# A minibinder against phosphatidylglycerophosphatase A

The target is bacterial phosphatidylglycerophosphatase A.

Target sequence: MINWTCDHMAGSGHSLGKPSITGIENDYAVGTVRRWLTRVLGTGLGTGYLKHAQGTAASALFVLLWVLFVPKNRGAEWTVALSLNAASVPLGAWGEKMWGEDPGRITVDEFAGQAIALAGLPSRKWPWLLLAFLLFRLFDVFKFPFTKRHIEPIPNGWGVTLDDTLAGVLAWIVLSLFRLSFRN

Starting binder sequence: PSEMMLEMMLPITDMYVLMDVHFIKFYREEIEEAKKNGDKKRLEEAERNLEISEKNLETHLKISKALKAALA

Predicted starting complex, target first:
Amino acid sequence: MINWTCDHMAGSGHSLGKPSITGIENDYAVGTVRRWLTRVLGTGLGTGYLKHAQGTAASALFVLLWVLFVPKNRGAEWTVALSLNAASVPLGAWGEKMWGEDPGRITVDEFAGQAIALAGLPSRKWPWLLLAFLLFRLFDVFKFPFTKRHIEPIPNGWGVTLDDTLAGVLAWIVLSLFRLSFRN
Amino acid sequence: PSEMMLEMMLPITDMYVLMDVHFIKFYREEIEEAKKNGDKKRLEEAERNLEISEKNLETHLKISKALKAALA
């Protein structure tokens, strides 16, 4: 055992298990495993640290990762999409404890929402990937007043996750309507 | 329809216009590749999908114009 628990993290403002207070970050607000999962996966493999357009960068990176690593079958695609959405809630909650309300560096919710838009695409030919990416970005950037007022404030990772999940679902629905013209 | 619905439909419709252009470009390239390879089934499918994409572009442009006029 290292002696940092005996130290109380005194003088640094970092205390084990204590959540972030307004303007004061505490990376030690969660345990070691949760901290590193949040630092790596929660930040969208680091895209959350970008100064600008971190959500767009996270979505674009995820489209690439999807093509490279997710098998082309419906079961695998929906397993990945649903697992990311489920994981986004606790990762968001841990990020809120570490970095405060609605931390900008959490971008795993962008992964989760983009995955829903990608799941079940008729093909992975580039216009389909571009359409899924652009529709998700449209709905994620163009927040409805209802979601901003009533969903986004929900704490413990639910607000940030549900916003992106909804954007992903809407993108999926609109994309599905578009593909109907090709089912002739 | 409400003013809010019309305001939401315009960017979706304009996204469809953009994507129609990209699908037209894609299927034109598919036709050329199918001709080079002698793939008759691929050629027929690409020609059909190109026609669909061109019709979609015309339709979505008309809808976009109508939405812009309604919101003016």
């Amino acid at each position: 055992m290292i002696n940092w628990t005996c130290d109380h993290m005194a003088g640094s403002g970092h205390s084990l298990g204590k959540p972030s207070i307004t303007g004061i970050e505490n990376d030690y607000a969660v345990g070691t495993v949760r901290r590193w999962l949040t630092r790596v996966l929660g930040t969208g493999l680091g895209t959350g640290y970008l100064k600008h357009a971190q959500g767009t960068a996270a979505s674009a990176l995820f489209v690439l990762l999807w093509v490279l690593f997710v098998p082309k079958n419906r079961g695998a695609e929906w397993t990945v999409a649903l697992s990311l959405n489920a994981a986004s809630v606790p990762l968001g909650a841990w990020g809120e404890k570490m970095w405060g309300e609605d931390p900008g560096r959490i971008t795993v919710d962008e992964f989760a929402g983009q995955a829903i838009a990608l799941a079940g695409l008729p093909s992975r030919k580039w216009p389909w990937l571009l359409l899924a990416f652009l529709l998700f970005r449209l709905f994620d950037v163009f927040k409805f007043p209802f979601t901003k007022r009533h969903i986004e404030p929900i704490p413990n990772g639910w607000g940030v996750t549900l916003d992106d999940t909804l954007a992903g679902v809407l993108a999926w629905i609109v994309l599905s309507l578009f593909r109907l013209s090709f089912r002739n | 329809p409400s003013e809010m619905m019309l305001e939401m439909m315009l960017p979706i419709t304009d996204m469809y216009v953009l994507m129609d252009v990209h699908f037209i470009k894609f299927y034109r390239e598919e036709i050329e590749e199918a001709k080079k390879n002698g793939d008759k089934k691929r050629l027929e499918e690409a020609e059909r999908n190109l026609e669909i994409s061109e019709k979609n572009l015309e339709t979505h442009l008309k809808i976009s114009k109508a939405l812009k006029a309604a919101l003016a």

All structures and effects on binding described here are a model's predictions, plausible but unmeasured.

## Helix 1 along the target surface

The first step is F26L, in helix 1 of the binder, where F26 rests against target residues K125, W126 and P127. If this replacement were made, binding would probably be severely compromised. The model finds no reliable placement for the variant, which suggests that leucine cannot stand in for a flat aromatic ring beside tryptophan and proline. The starting design remains the parent sequence, on which the next replacement is made.

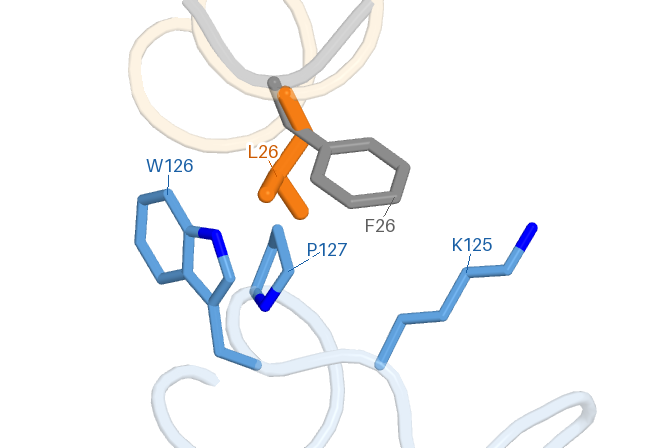
F26L laid onto the earlier design's pose, with the old side chain in gray, the new one in orange and target residues K125, W126 and P127 in blue. Here and below, any dashes link polar atoms that lie close in one sampled model; a bond that most other predictions lack is treated as absent in the text.

Y16F removes the hydroxyl from a helix 1 tyrosine that touches target V174 and F178 and forms a hydrogen bond to the V174 backbone. By the model's reckoning, the variant is a stronger binder than the parent sequence. The hydrogen bond is lost, but F16 keeps both neighbors and adds target L131 and L135, while binder I12 gains target L138. With no hydroxyl to satisfy, the ring may settle more easily among nonpolar side chains. Y16F is carried forward.

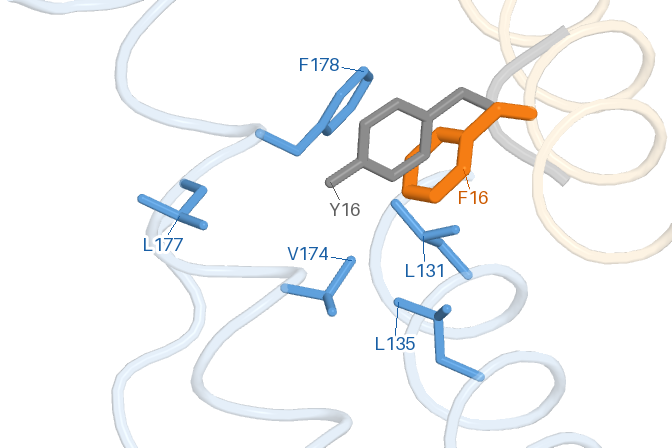
Y16F with target residues L131, L135, V174, L177 and F178.

One helical turn away, I12M replaces an isoleucine lying against target L138 and F139. Per the model, binding moves upward relative to the parent sequence. M12 retains L138 and trades F139 for target L135 and V174. Its longer, unbranched side chain probably follows this hydrophobic surface better than isoleucine does. I12M joins Y16F in the parent sequence.

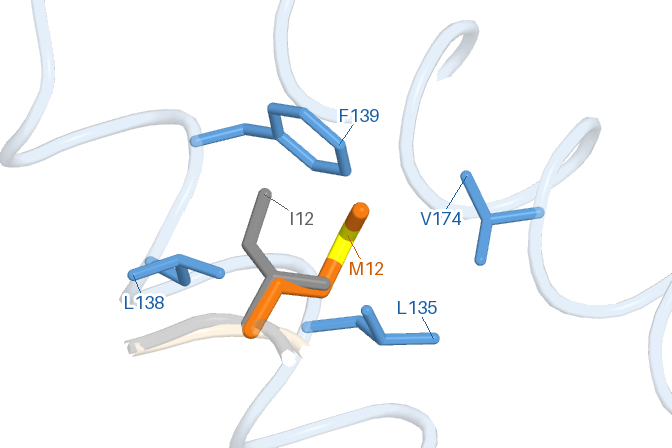
I12M with target residues L135, L138, F139 and V174.

D20V puts a nonpolar residue in place of a helix 1 aspartate that only grazes target F178. With this replacement, binding would probably suffer badly. The variant has no dependable modelled position, and so slight an original contact does not explain why. Valine's modest tendency to form helices is one possible cause. D20 stays.

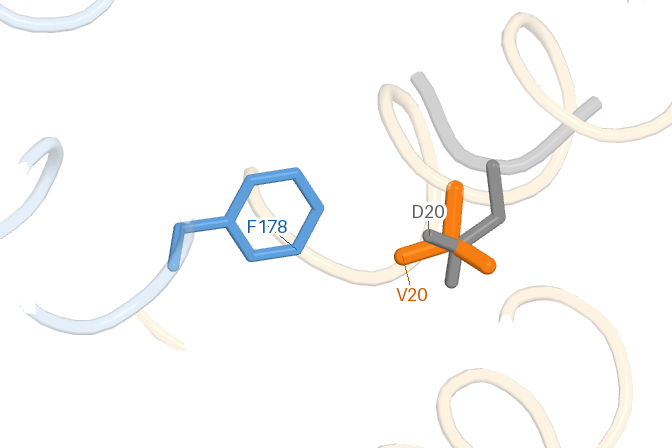
D20V beside target residue F178.

F23L alters a helix 1 ring that meets target P127, W128 and F178. The model rates this variant a far weaker binder than the parent sequence and cannot settle on a complex for it. Leucine is hydrophobic too, but it presumably lacks the breadth to span the proline and the aromatic side chains. F23 is retained.

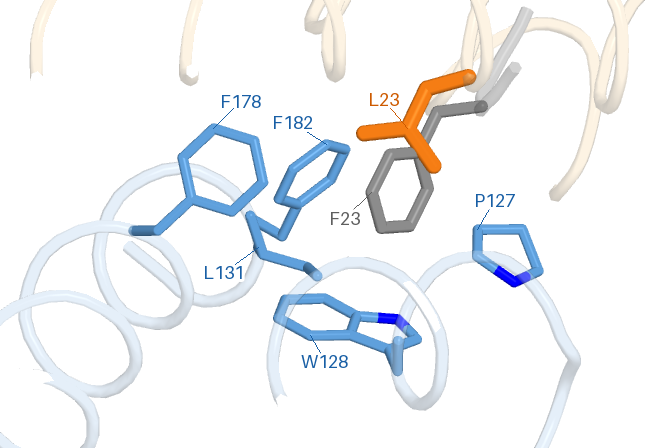
F23L with target residues P127, W128, L131, F178 and F182.

M12L revisits the binder methionine that touches target L135, L138 and V174. Predicted binding moves neither appreciably up nor down. L12 contacts only L138, so the extent of contact does not account for the result. Leucine and methionine both favor helices and lack isoleucine's branch next to the backbone, which may matter more here than reach. The parent sequence keeps M12.

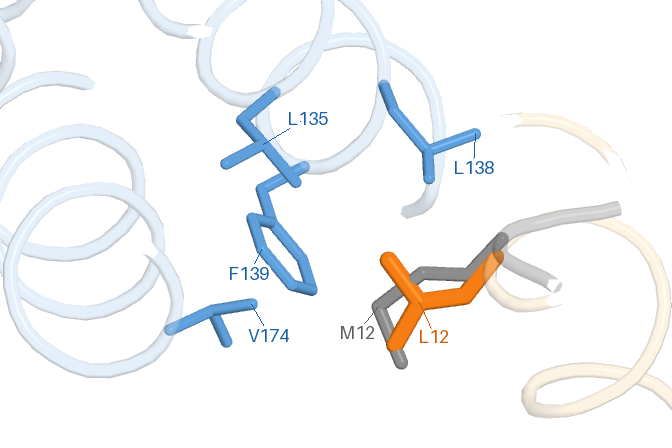
M12L with target residues L135, L138, F139 and V174.

M15Y introduces an aromatic side chain where a helix 1 methionine lies against target L134 and L135. Were it made, binding would probably be greatly impaired. No trustworthy arrangement of the two proteins emerges. A flexible methionine can likely bend around these leucines in a way that a broad, rigid ring cannot. The replacement is dropped.

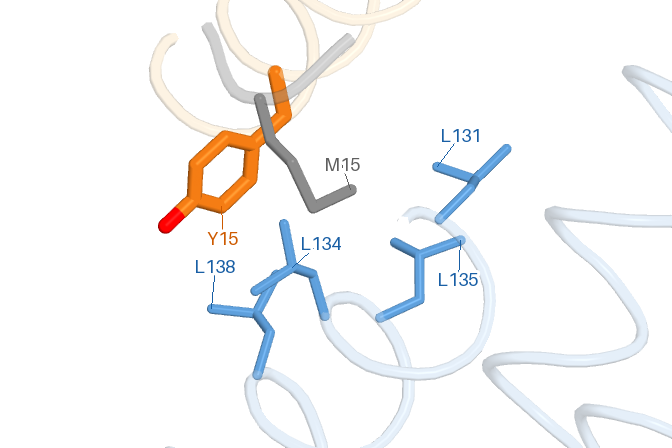
M15Y with target residues L131, L134, L135 and L138.

## Helix 2, from target S181 outward

N56Q lengthens a residue in the binder's helix 2 that forms a hydrogen bond with target S181. By the model's estimate, the variant binds far more weakly than the parent sequence. Its position on the target becomes uncertain. Glutamine offers the same amide group, so the likely difficulty is geometric: an extra methylene may carry the amide past the serine or crowd the interface. N56 remains.

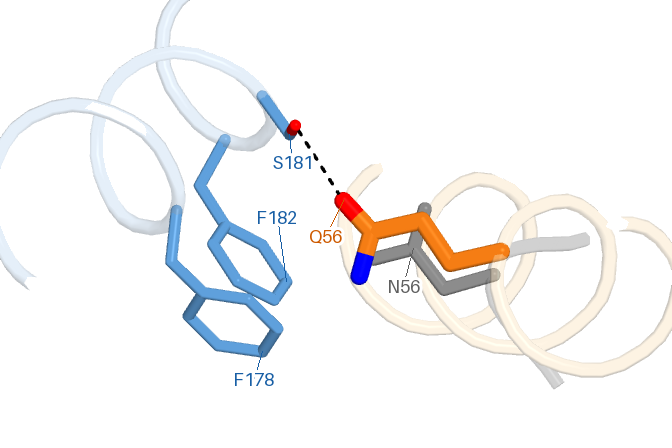
N56Q with target residues F178, S181 and F182.

A69E adds a negative charge near the end of helix 2, where alanine has no lasting contact with the target. In the model, binding holds about level. E69 likewise finds no steady partner, and its charge is probably accommodated by solvent. Elsewhere, binder M12 picks up target F139 without evident benefit. A69E is not adopted.

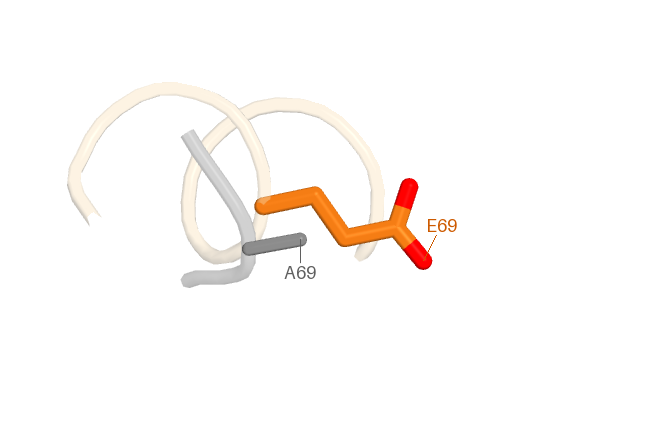
A69E, with no target residue near enough to be drawn.

## Helix 1 beside target F142 and W126

M8F changes a methionine near the start of helix 1 that touches target F139 and the loop residues F142 and F144. If it were made, binding would probably improve. F8 keeps these partners and adds target L138, while binder M12 gains target F139. A cluster of phenylalanines plausibly favors another ring, which offers a broad face for aromatic packing and has less flexibility to lose than methionine. The parent sequence now carries M8F/I12M/Y16F.

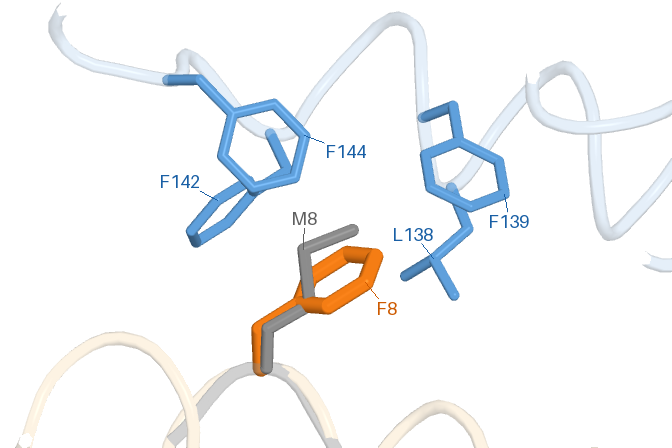
M8F with target residues L138, F139, F142 and F144.

Farther along helix 1, H22P replaces a histidine that leans on target W126. The model judges the variant a weaker binder than the parent sequence. P22 still touches W126, and binder F23 gains target L131, so lost partners are not the explanation. Proline lacks the backbone hydrogen needed for helical hydrogen bonding and may distort this stretch. H22 is kept.

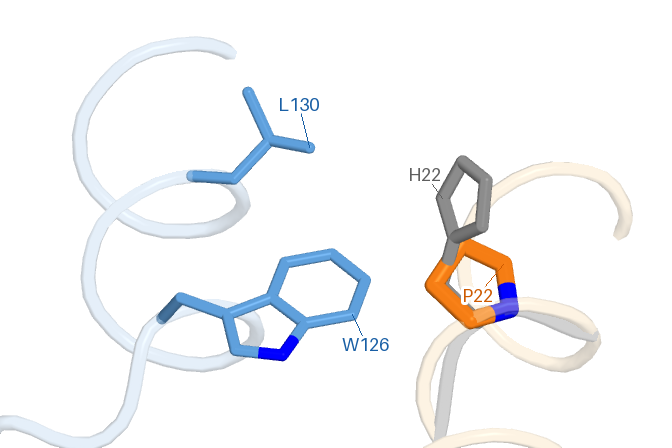
H22P with target residues W126 and L130.

## The rim near target F182 and the binder's exposed surface

N49D turns an amide into a carboxylate at a helix 2 position resting against target F182. Per the model, binding moves downward from that of the parent sequence. D49 maintains the contact, and binder Y27 also reaches F182. Since the shape hardly changes, the probable cost is that of holding a charge beside a nonpolar ring, partly shielded from water. N49 stays.

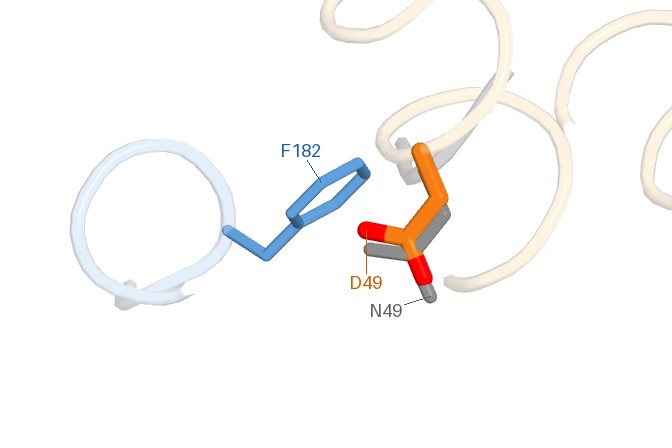
N49D beside target residue F182.

E29S shortens and neutralizes a helix 1 glutamate that has no consistent partner on the target. With this change, binding would probably be much the same. S29 makes no stable contact either, suggesting that neither the length nor the charge of this side chain contributes much to recognition. The parent sequence is unchanged.

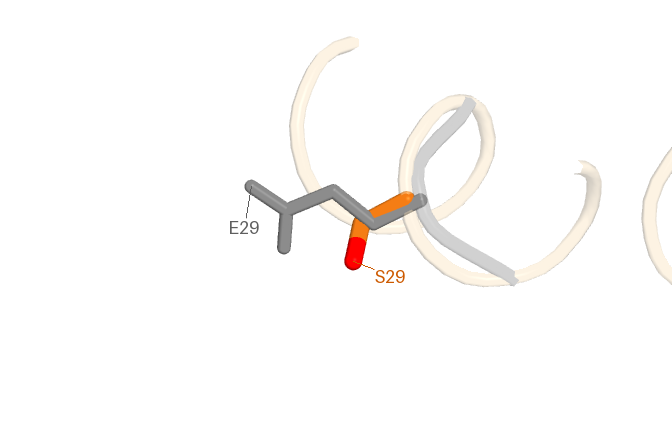
E29S, with no target residue close enough to appear.

## The helical faces and the target's W126 region

M15F places a phenyl ring at the helix 1 position where methionine meets target L134 and L135. By the model's reckoning, this variant is a much weaker binder than the parent sequence. Like M15Y, it cannot be placed with confidence. Phenylalanine has no hydroxyl, so the two results together point to the bulk or rigidity of the ring. M15 is retained.

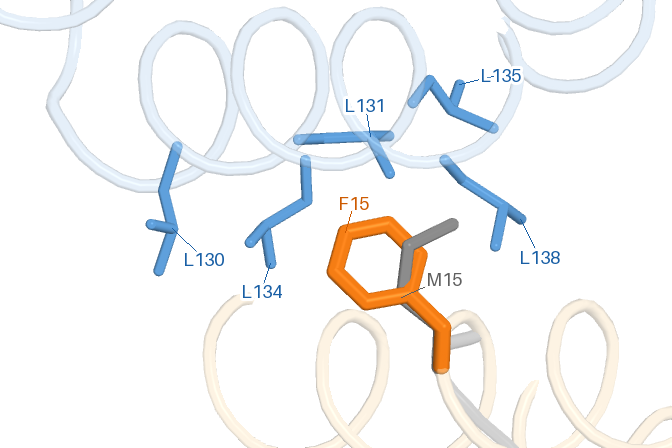
M15F laid onto the earlier design's pose, with target residues L130, L131, L134, L135 and L138.

H60P replaces a helix 2 histidine that sits against target F178. Computed binding falls sharply relative to the parent sequence. No convincing complex is found. Proline may bend the helix that also presents binder I52 and N56, although this step cannot separate backbone damage from loss of the histidine ring. H60 remains.

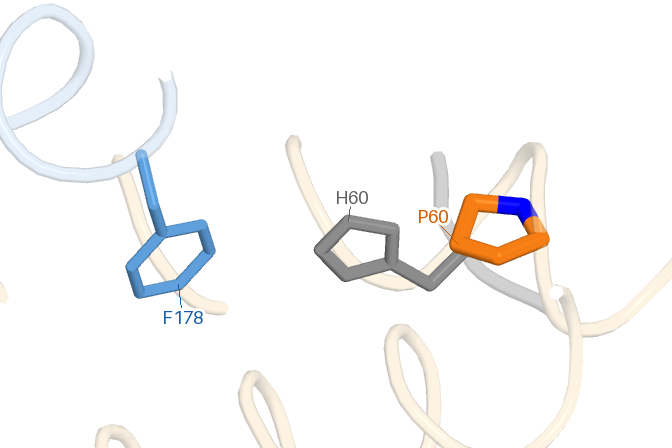
H60P beside target residue F178.

F26W enlarges the helix 1 ring that lies against target K125, W126 and P127. If it were made, binding would probably be heavily compromised. The model offers no secure position for the variant. Taken with F26L, this suggests a site selective for shape, where leucine offers too little flat surface and tryptophan too much bulk. F26 stays.

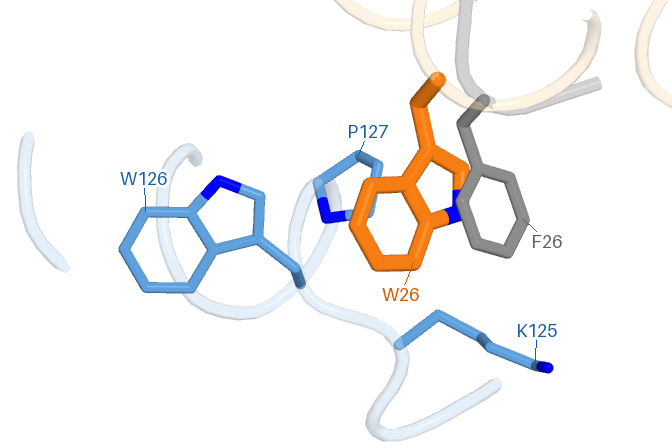
F26W with target residues K125, W126 and P127.

## The interface as a whole

The best design overall carries M8F/I12M/Y16F and is predicted to bind far better than the starting design.

Final sequence: PSEMMLEFMLPMTDMFVLMDVHFIKFYREEIEEAKKNGDKKRLEEAERNLEISEKNLETHLKISKALKAALA

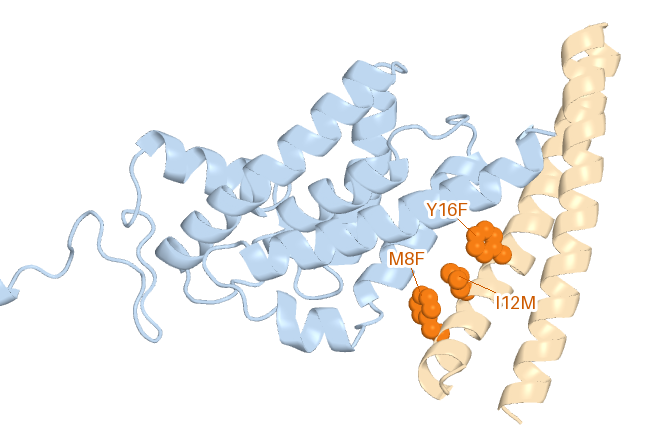
The final complex, with the target in pale blue, the binder in pale orange and the side chains of M8F/I12M/Y16F as orange spheres.

The predictions favor a long, mostly hydrophobic stripe on binder helix 1, matched in shape to each part of the target. Phenylalanine suits position 8, against target L138, F139, F142 and F144. It also suits position 16, against target L131, L135, V174 and F178, even at the price of a hydrogen bond. Between them, position 12 favors methionine, which in the final complex meets target L135, L138 and F139; leucine does about as well in the step that tries it. Position 15 prefers flexible methionine beside target L134 and L135, while positions 23 and 26 prefer phenylalanine around target P127. Binder H22 adds contact with target W126.

On helix 2, the predictions favor neutral N49 beside target F182, the short amide of N56 for the hydrogen bond to target S181, and H60 against target F178. Binder M4, M19 and I52 also touch the target, but their preferences are untested.

The changes to avoid, according to the model, are phenylalanine or tyrosine at 15, leucine at 23 or 26, tryptophan at 26, proline at 22 or 60, aspartate at 49 and glutamine at 56. Positions 29 and 69, away from the interface, tolerate the replacements tried. Sparse contact is no guarantee of such freedom, however: the predictions strongly favor aspartate over valine at position 20.